# Mutating an antibody Fv against an Enterococcus FIVAR domain-containing protein

The target, a FIVAR domain-containing protein from Enterococcus: VKQLVKVPTKEVDKTNLLKIIKENEKHQEKDYTASSGKAYSEALKQAQTVADQTTATQAEVDQAEAKLRSAVKQLVKVPTKEVDKTNLLKIIKENEKH

The starting Fv, with each chain numbered sequentially: VH: EVQLVQSGAEVKKPGASVKVSCKASGYTFKYKSIYWVRQAPGQGLEWIGEIFPVIGDTNFNEKFKSRATLTVDTSTSTAYLELSSLRSEDTAVYYCARGGYNIYWGQGTLVTVSS VL: DIQMTQSPSSLSASVGDRVTITCKASQNVGDELAWFQQKPGKAPKGLIRSASTLLSGVPSRFSGSGSGTDFTLTISSLQPEDFATYYCQQNYNRPLTFGQGTKVEIK

This is the structural model for those sequences.
Amino acid sequence: VKQLVKVPTKEVDKTNLLKIIKENEKHQEKDYTASSGKAYSEALKQAQTVADQTTATQAEVDQAEAKLRSAVKQLVKVPTKEVDKTNLLKIIKENEKH
Amino acid sequence: EVQLVQSGAEVKKPGASVKVSCKASGYTFKYKSIYWVRQAPGQGLEWIGEIFPVIGDTNFNEKFKSRATLTVDTSTSTAYLELSSLRSEDTAVYYCARGGYNIYWGQGTLVTVSS
Amino acid sequence: DIQMTQSPSSLSASVGDRVTITCKASQNVGDELAWFQQKPGKAPKGLIRSASTLLSGVPSRFSGSGSGTDFTLTISSLQPEDFATYYCQQNYNRPLTFGQGTKVEIK
Repeated sequence: VKQLVKVPTKEVDKTNLLKIIKENEKHQEKDYTASSGKAYSEALKQAQTVADQTTATQAEVDQAEAKLRSAVKQLVKVPTKEVDKTNLLKIIKENEKH
Repeated sequence: EVQLVQSGAEVKKPGASVKVSCKASGYTFKYKSIYWVRQAPGQGLEWIGEIFPVIGDTNFNEKFKSRATLTVDTSTSTAYLELSSLRSEDTAVYYCARGGYNIYWGQGTLVTVSS
Repeated sequence: DIQMTQSPSSLSASVGDRVTITCKASQNVGDELAWFQQKPGKAPKGLIRSASTLLSGVPSRFSGSGSGTDFTLTISSLQPEDFATYYCQQNYNRPLTFGQGTKVEIK
């Protein structure tokens, strides 16, 4: 009689990954600087892809969570509402020389 | 285009239950919360609770927690609010809204509770 | 729970007027505040999110300002279609809570 080896039955735990996706659902890329907003949107897309994969390993889930958590922490808002007159004035001044 | 389309008006007696549906389209349903909000006639807005569809995780306003049940069917992109033990003060328009800032709202479902 | 208090509860104004509505939170909500417009028999319509970000399709006469506990919605030149009830809502903590509403009426 062969000895049965108990195979670990614990499924990959996606709870923390799904929680951080939920907690950050309010963020929109356009509210942030191009670099921080893009990093966030890429991390979010990767997180959802990993969440959808039934074959994802715990290491992949934890990495996607950490990447999304880091991207959220590094979000930088664009300044609200002030028209950037500096660039406009430079363009006007350059055109006056021609 | 994001749309939330709710089930039709209901008339109920005190003590009954009602189940309101909210069918979502135009976005990835399972990764955005659905909020439920109600408005009694001539009154303001009151948040009932929310559900995160992919795992069914819920949060409730304590006022409703004992009587409200939130569920989803991700295969049909539909959320449900069930409110039990209805009273006349539960007469209201019930709205679903997509989470994240609830800027997308269903059209509302009037629930009338009367003897 | 975070209490949201709007002022005034109602106001009368004429077309072309500048209208200011305030919303005060009982504790700091950062910039996690939204403004909604509601007309009779209709669902609320989003105007502003994140205290000051105007939603797509909302006229530029609407603006929002503030952070922390004190927030303002301004309509710079009131139009006939702006007579409605306005609500603020905090999105910082559960339960989500709304102000009691401000009804803007024709003078």

Every structure and binding outcome here comes from computational prediction, and none has been measured.

## Heavy-chain Phe52Val

In CDR-H2, Phe52 rests against target Ile21 and Lys22. Would ordering Phe52Val give us a better binder than the starting design?

Prediction: No, a far worse one. No reliable bound pose emerges, probably because the short, branched valine cannot cover the surface that the ring does. The start remains our working design.

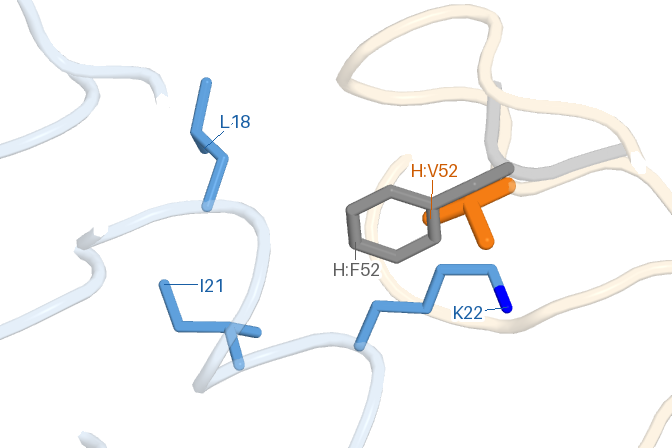
Heavy-chain Phe52Val laid onto the earlier pose, with the old side chain in gray, the new one in orange and target Leu18, Ile21 and Lys22 in blue. These views use one predicted model apiece and draw its polar contacts as dashes; the description keeps to bonds found in a majority of the models.

## Heavy-chain Asn59Asp

Asn59, also in CDR-H2, only grazes target Lys22. Does Asn59Asp improve recognition of the target?

Prediction: No, recognition is essentially unaffected, and Asn59 stays. The aspartate finds no lasting partner, suggesting that its charge is poorly placed to pair with the lysine.

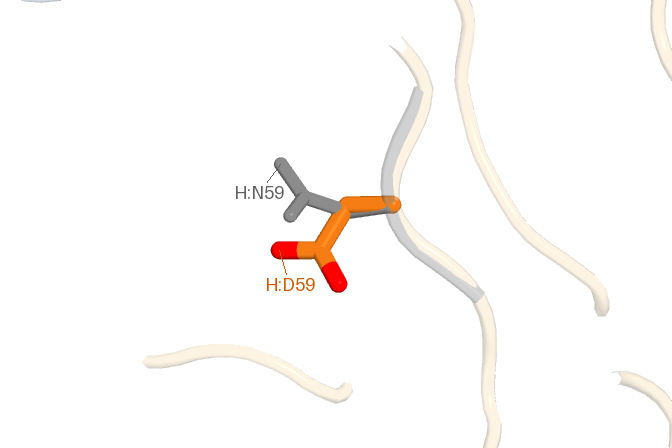
Heavy-chain Asn59Asp, with the old binder laid onto the new pose and no target residue close enough to draw.

## Heavy-chain Glu50Gln

Glu50 in CDR-H2 forms a salt bridge with target Lys22. Does Glu50Gln improve binding, or is it a liability?

Prediction: It's a severe liability, so Glu50 stays. The variant cannot be placed confidently on the target. Glutamine has nearly the same shape as glutamate, which points to the lost charge as the cause.

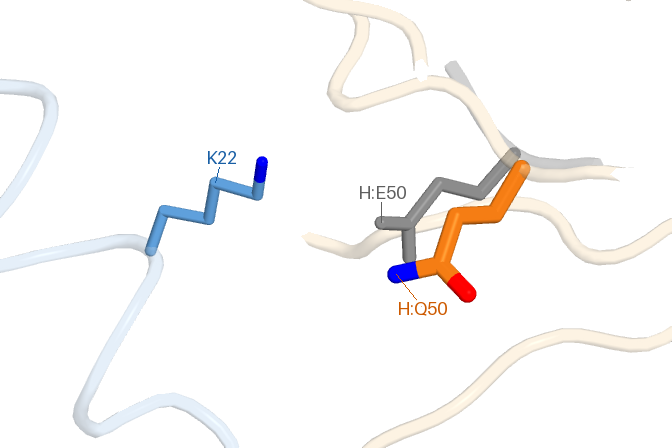
Heavy-chain Glu50Gln beside target Lys22.

## Heavy-chain Ile55Leu

Ile55 in CDR-H2 leans on target Leu18. Is Ile55Leu a gain or a loss for binding?

Prediction: Seemingly a gain, and it joins the working design. Leucine keeps the contact with target Leu18 and also reaches Lys19, while heavy-chain Asp57 gains a salt bridge to target Lys22. Branching farther from the backbone may suit this helical surface better.

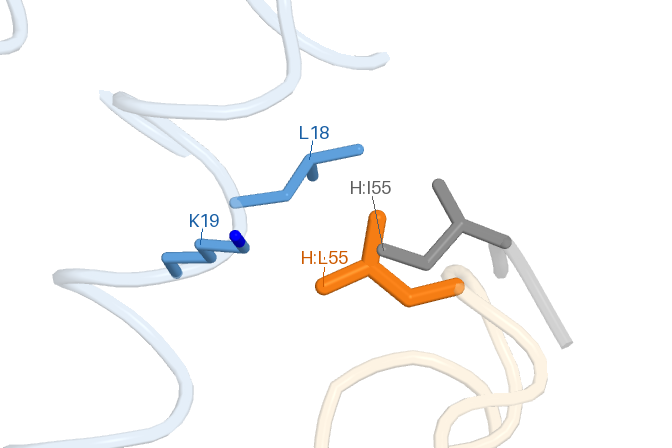
Heavy-chain Ile55Leu with target Leu18 and Lys19.

## Heavy-chain Thr28Asn/Lys32Leu/Tyr101Ala

In CDR-H1, Thr28 has no consistent target contact and Lys32 hydrogen-bonds to the backbone of target Glu25. Tyr101 in CDR-H3 lies against target Lys26. Does Thr28Asn/Lys32Leu/Tyr101Ala bring stronger binding than the working design's?

Prediction: Yes, stronger binding is expected, and all three mutations carry forward. Asn28 brushes target Gln48, and Leu32 packs against target Glu25. Ala101 meets target Gln28 and makes a backbone-to-backbone hydrogen bond with Glu25, which also bonds to the backbone of heavy-chain Gly100.

Heavy-chain Glu50 no longer sits near the like-charged target Glu25. Two contacts go too: heavy-chain Leu55 with target Lys19, and the hydrogen bond from light-chain Arg49 to target Gln28. A smaller residue at 101 may let CDR-H3 approach the target loop, but no single mutation can take the credit.

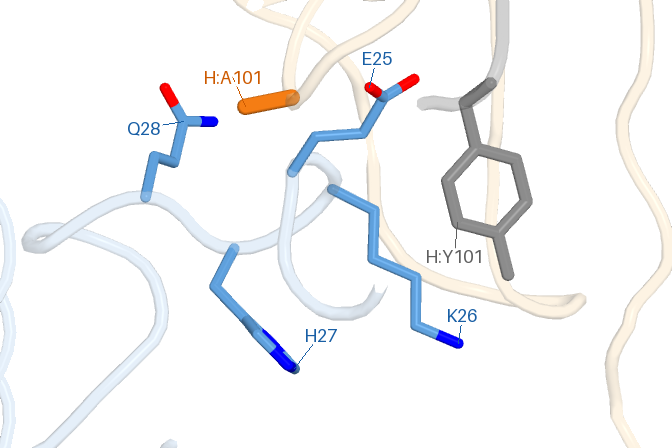
Heavy-chain Tyr101Ala with target Glu25 through Gln28, the old binder laid onto the new pose.

## Heavy-chain Tyr31Ser

Tyr31 in CDR-H1 touches target Leu18, Ile21, Gln48, Ala51 and Asp52, hydrogen-bonding to the last. Would Tyr31Ser give us a better binder?

Prediction: No, a much worse one, and Tyr31 stays. No convincing complex forms. Serine keeps a hydroxyl but presumably lacks the reach and bulk to span these two helical stretches.

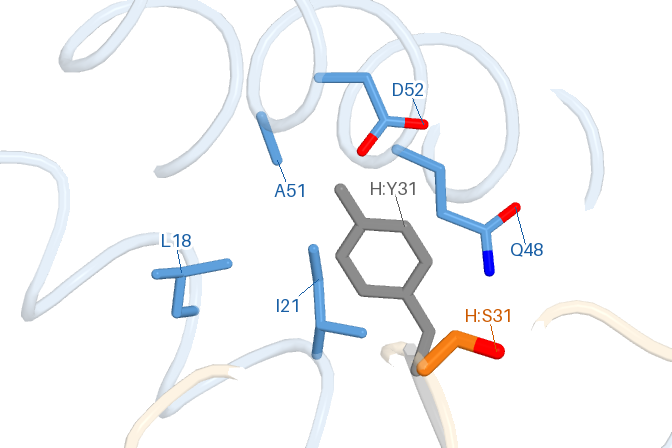
Heavy-chain Tyr31Ser among target Leu18, Ile21, Gln48, Ala51 and Asp52.

## Light-chain Leu54Val

Leu54 in CDR-L2 makes glancing contact with target Lys30. Does Leu54Val confer improved recognition?

Prediction: No, recognition is about the same, so Leu54 stays. Valine holds no target contact. Elsewhere, heavy-chain Leu55 meets target Lys19 and light-chain Glu32 meets target Lys26, while light-chain Arg49 nears the like-charged target Lys30. The position appears peripheral.

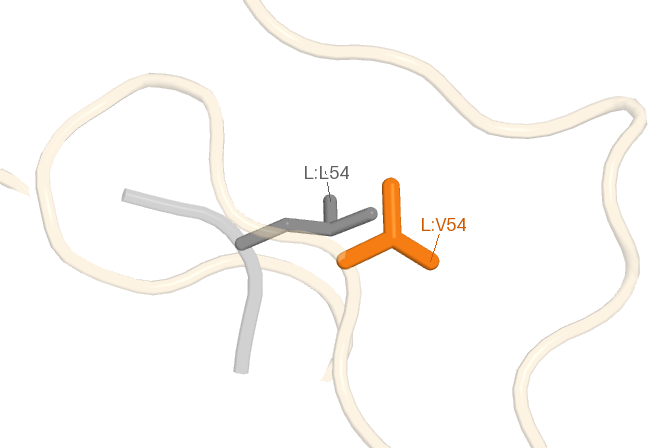
Light-chain Leu54Val, with no target residue close enough to draw.

## Heavy-chain Ser33Lys

Ser33 in CDR-H1 hydrogen-bonds to target Glu25 through both backbone and side chain. Does Ser33Lys help binding, or is it a liability?

Prediction: It's a major liability, and Ser33 stays. The variant has no dependable pose. Although lysine complements glutamate in charge, it is probably too long for a spot where a small hydroxyl fits closely.

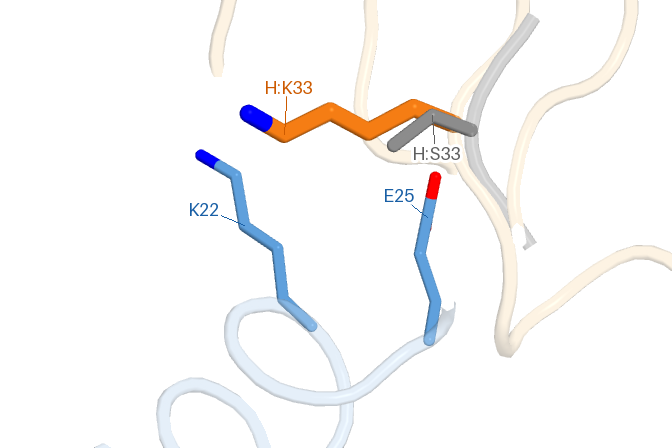
Heavy-chain Ser33Lys laid onto the earlier pose, with target Lys22 and Glu25.

## Heavy-chain Val54Tyr/Leu55Ile and light-chain Ser56Ala

Heavy-chain Val54 and Leu55 both press on target Leu18, while Ser56 in CDR-L2 skims target Gln28 and Lys30. Is this combination a gain or a loss?

Prediction: Seemingly a loss, and none of it is kept. Tyr54 packs against target Leu18 and Ala51 and hydrogen-bonds to Asp52 and the Ala51 backbone. Ile55 only grazes target Leu18, and Ala56 has no stable contact.

Heavy-chain Glu50 regains its salt bridge to target Lys22, but heavy-chain Tyr31 loses its packing with target Leu18, Ile21 and Ala51. The new tyrosine may compete for Tyr31's patch, though the return to isoleucine could also contribute.

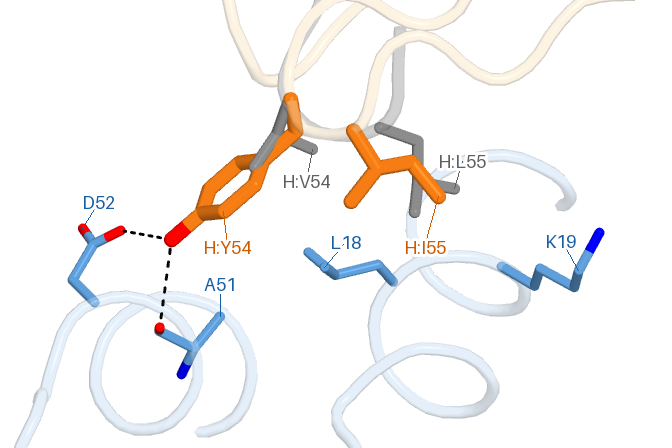
Heavy-chain Val54Tyr/Leu55Ile with target Leu18, Lys19, Ala51 and Asp52.

## Heavy-chain Leu55Ile/Gly100Asn and light-chain Ser56Thr

Heavy-chain Leu55 rests on target Leu18, and the backbone of Gly100 in CDR-H3 bonds to target Glu25. Light-chain Ser56 brushes target Gln28 and Lys30. Do these three mutations strengthen binding?

Prediction: No, modelled binding weakens, and the working design stands. The pose shifts. Asn100 packs against target Glu25 and bonds to its backbone, Thr56 bonds to target Lys30, and heavy-chain Asn28 bonds to target Gln48.

However, Ile55 hardly reaches target Leu18, heavy-chain Tyr31 loses that residue, and heavy-chain Ala101 loses its backbone bond with target Glu25. The new hydrogen bonds may come at the expense of overall fit, though the blame cannot be divided among the mutations.

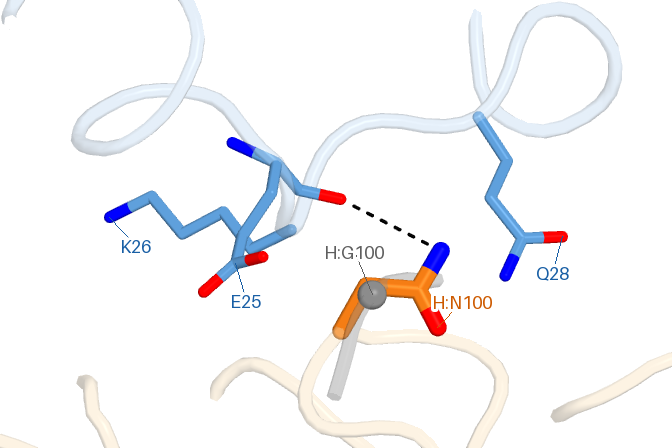
Heavy-chain Gly100Asn with target Glu25, Lys26 and Gln28.

## Light-chain Leu54Ile

Light-chain Leu54 just reaches target Lys30. Would ordering Leu54Ile give us a better binder?

Prediction: No, an equivalent one, so Leu54 remains. Like valine, isoleucine makes no persistent contact, suggesting that the target cares little which of these aliphatic residues sits here.

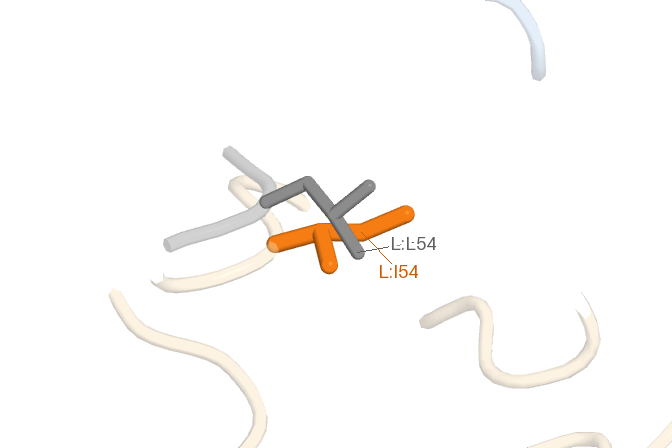
Light-chain Leu54Ile, with no target residue near enough to show.

## Heavy-chain Asn28Arg

Asn28 in CDR-H1 lightly touches target Gln48. Does Asn28Arg improve recognition?

Prediction: No, recognition is about unchanged, and Asn28 stays. Arginine hydrogen-bonds to target Gln48 and forms a salt bridge with Asp52. Heavy-chain Leu55 also regains target Lys19, and light-chain Arg49 its bond to target Gln28. The added contacts do not explain the tie; perhaps desolvating and immobilizing arginine offsets them.

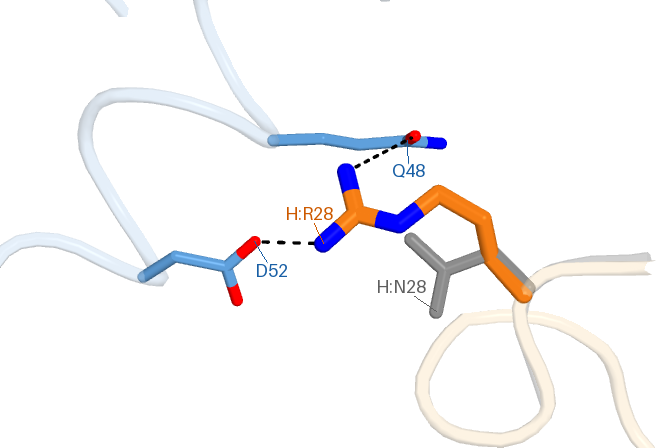
Heavy-chain Asn28Arg with target Gln48 and Asp52.

## Heavy-chain Phe52Asn

The ring of heavy-chain Phe52 covers target Ile21 and Lys22. Does Phe52Asn improve binding, or is it a liability?

Prediction: It's a serious liability, and Phe52 stays. As with valine, no trustworthy pose appears. Both a polar and a nonpolar small residue fare badly, which implicates the missing ring.

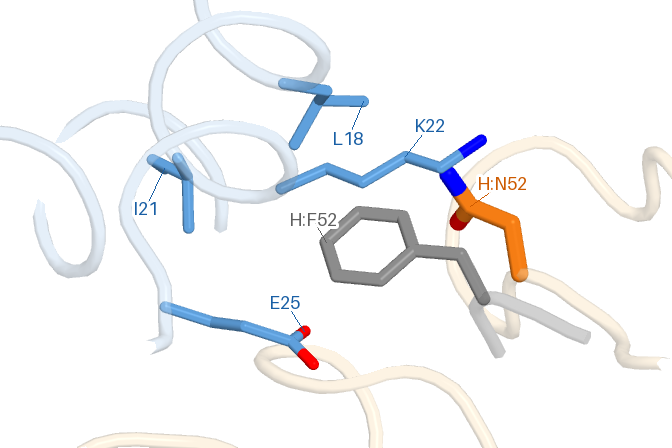
Heavy-chain Phe52Asn laid onto the earlier pose, with target Leu18, Ile21, Lys22 and Glu25.

## Heavy-chain Tyr35His/Ala101Leu and light-chain Thr53Asp

Tyr35 in CDR-H1 skims target Glu25. Heavy-chain Ala101 shares a backbone hydrogen bond with that residue and packs against target Gln28. Thr53 in CDR-L2 grazes target Asp31. Is this variant a gain or a loss?

Prediction: Seemingly a loss, and it is set aside. His35 has no lasting contact, and Leu101 keeps target Gln28 but loses the backbone bond. Asp53 sits near the negative target Asp31, and light-chain Arg49 near the positive target Lys30. Repulsion and the lost bond are both plausible causes.

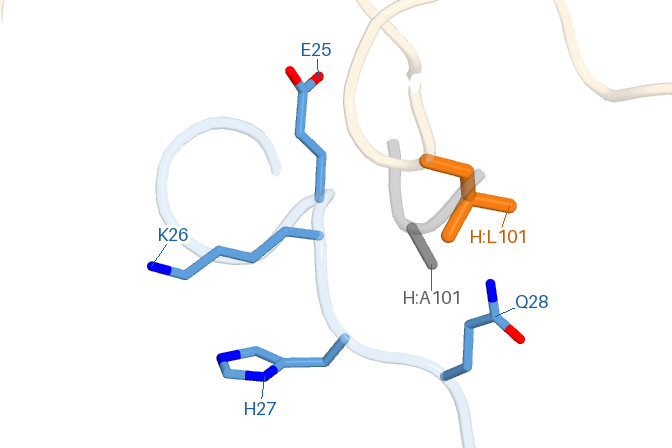
Heavy-chain Ala101Leu with target Glu25 through Gln28.

## Heavy-chain Phe52Tyr

Heavy-chain Phe52 still lies over target Ile21 and Lys22. Does Phe52Tyr bring stronger binding?

Prediction: No, computed binding roughly matches the working design, which keeps Phe52. Tyrosine gives up target Ile21 but packs against Lys22 and hydrogen-bonds to its backbone. This supports the idea that the aromatic ring is what matters.

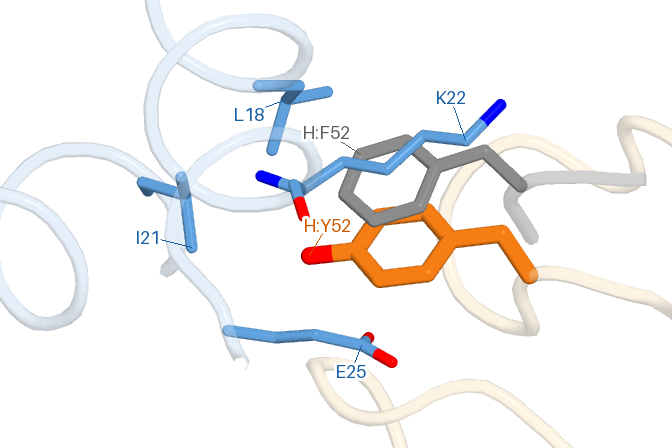
Heavy-chain Phe52Tyr with target Leu18, Ile21, Lys22 and Glu25.

## Light-chain Ser56Ala

Light-chain Ser56 has only marginal contact with target Gln28 and Lys30. Would Ser56Ala alone give us a better binder?

Prediction: No, a comparable one, and Ser56 stays. Alanine holds no contact, while light-chain Arg49 bonds to target Gln28 and approaches the like-charged target Lys30. The earlier loss involving Ser56Ala therefore probably traces to heavy-chain Val54Tyr/Leu55Ile.

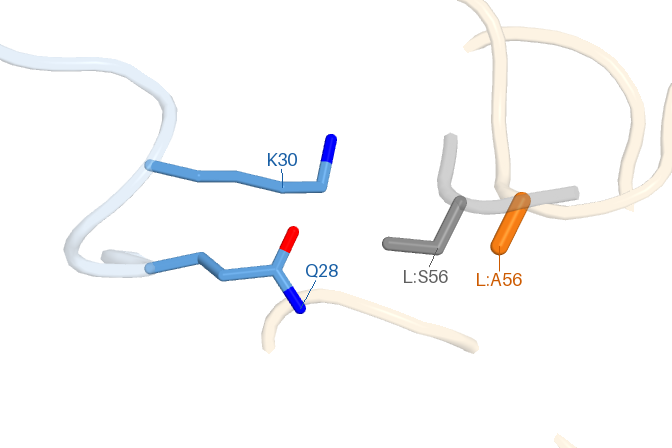
Light-chain Ser56Ala with target Gln28 and Lys30.

## Light-chain Leu55Tyr

Leu55 in CDR-L2 has no consistent contact with the target. Does Leu55Tyr confer improved recognition?

Prediction: Yes, recognition improves, and the mutation enters the working design. Tyrosine makes no consistent contact either. Heavy-chain Leu55 regains target Lys19, and light-chain Arg49 nears target Lys30, but both changes also occur in a neutral variant. The contacts leave this gain unexplained.

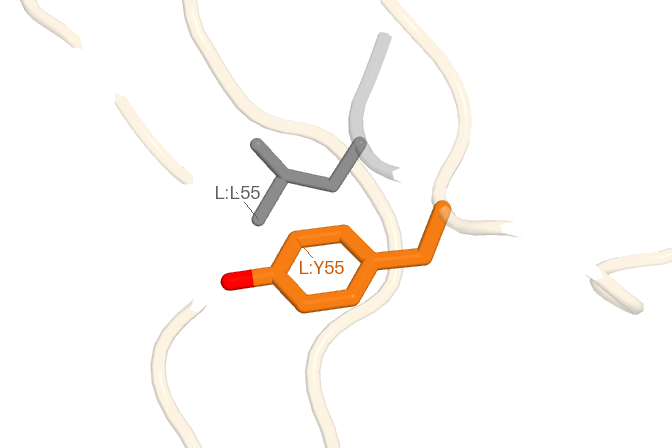
Light-chain Leu55Tyr, with no target residue close enough to draw.

## Heavy-chain Tyr31Leu/Leu32Val/Phe52Tyr

Heavy-chain Tyr31 now packs against target Ile21, Gln48, Ala51 and Asp52, hydrogen-bonding to Asp52 and the Gln48 backbone. Leu32 rests on target Glu25, and Phe52 on target Ile21 and Lys22. Does Tyr31Leu/Leu32Val/Phe52Tyr improve binding, or is it a liability?

Prediction: It's a large liability and is not kept. Leu31 retains only the packing with target Gln48 and Ala51, and Val32 scarcely reaches target Glu25. Tyr52 touches target Leu18 and Lys22 and bonds to the Leu18 backbone.

Heavy-chain Asp57 loses its salt bridge to target Lys22, and new contacts, including a bond from heavy-chain Asn28 to target Asp52, do not compensate. Given the earlier single mutations, losing Tyr31 is the leading suspect, though this variant does not isolate it.

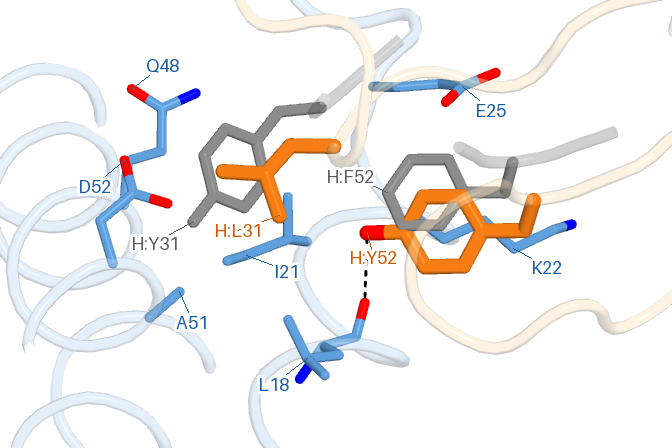
Heavy-chain Tyr31Leu/Phe52Tyr with target residues including Leu18, Ile21, Lys22, Gln48 and Asp52.

## The final design

The best design carries heavy-chain Thr28Asn/Lys32Leu/Ile55Leu/Tyr101Ala and light-chain Leu55Tyr. It is predicted to bind far better than the start, with a confidently modelled interface.

Its sequence: VH: EVQLVQSGAEVKKPGASVKVSCKASGYNFKYLSIYWVRQAPGQGLEWIGEIFPVLGDTNFNEKFKSRATLTVDTSTSTAYLELSSLRSEDTAVYYCARGGANIYWGQGTLVTVSS VL: DIQMTQSPSSLSASVGDRVTITCKASQNVGDELAWFQQKPGKAPKGLIRSASTLYSGVPSRFSGSGSGTDFTLTISSLQPEDFATYYCQQNYNRPLTFGQGTKVEIK

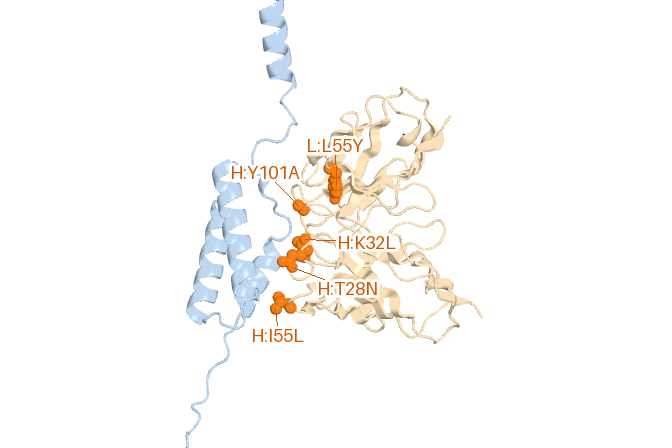
The whole final complex, with the target in pale blue, the binder in pale orange and side chains that differ from the start as orange spheres.

## What this target wants from a binder

The predictions favor two heavy-chain aromatics against the target's helices: tyrosine at 31, spanning target Ile21, Gln48, Ala51 and Asp52, and phenylalanine or tyrosine at 52, over target Lys22. Heavy-chain Val54 and Leu55 cover target Leu18, with leucine preferred to isoleucine at 55.

Around target Glu25, they favor small residues that permit close hydrogen bonding, namely heavy-chain Ser33, Gly100 and Ala101, although the evidence for the last two comes only from combined mutations. Near target Lys22, they favor acidic side chains. Heavy-chain Glu50 makes that salt bridge at the start, and heavy-chain Asp57 makes it in the final design.

Further modelled salt bridges join heavy-chain Lys30 to target Asp52, and light-chain Asp31, Glu32 and framework Arg49 to target Lys77, Lys26 and Asp31, respectively. Tyrosine is favored at light-chain 55 for reasons that remain unclear.

The predictions argue against removing either heavy-chain ring, neutralizing heavy-chain Glu50 or putting lysine at heavy-chain 33. More tentatively, they disfavor added bulk at heavy-chain 54, 100 and 101, and an acid beside target Asp31. Extra contacts alone do not ensure a predicted gain, especially when they come at the cost of existing ones.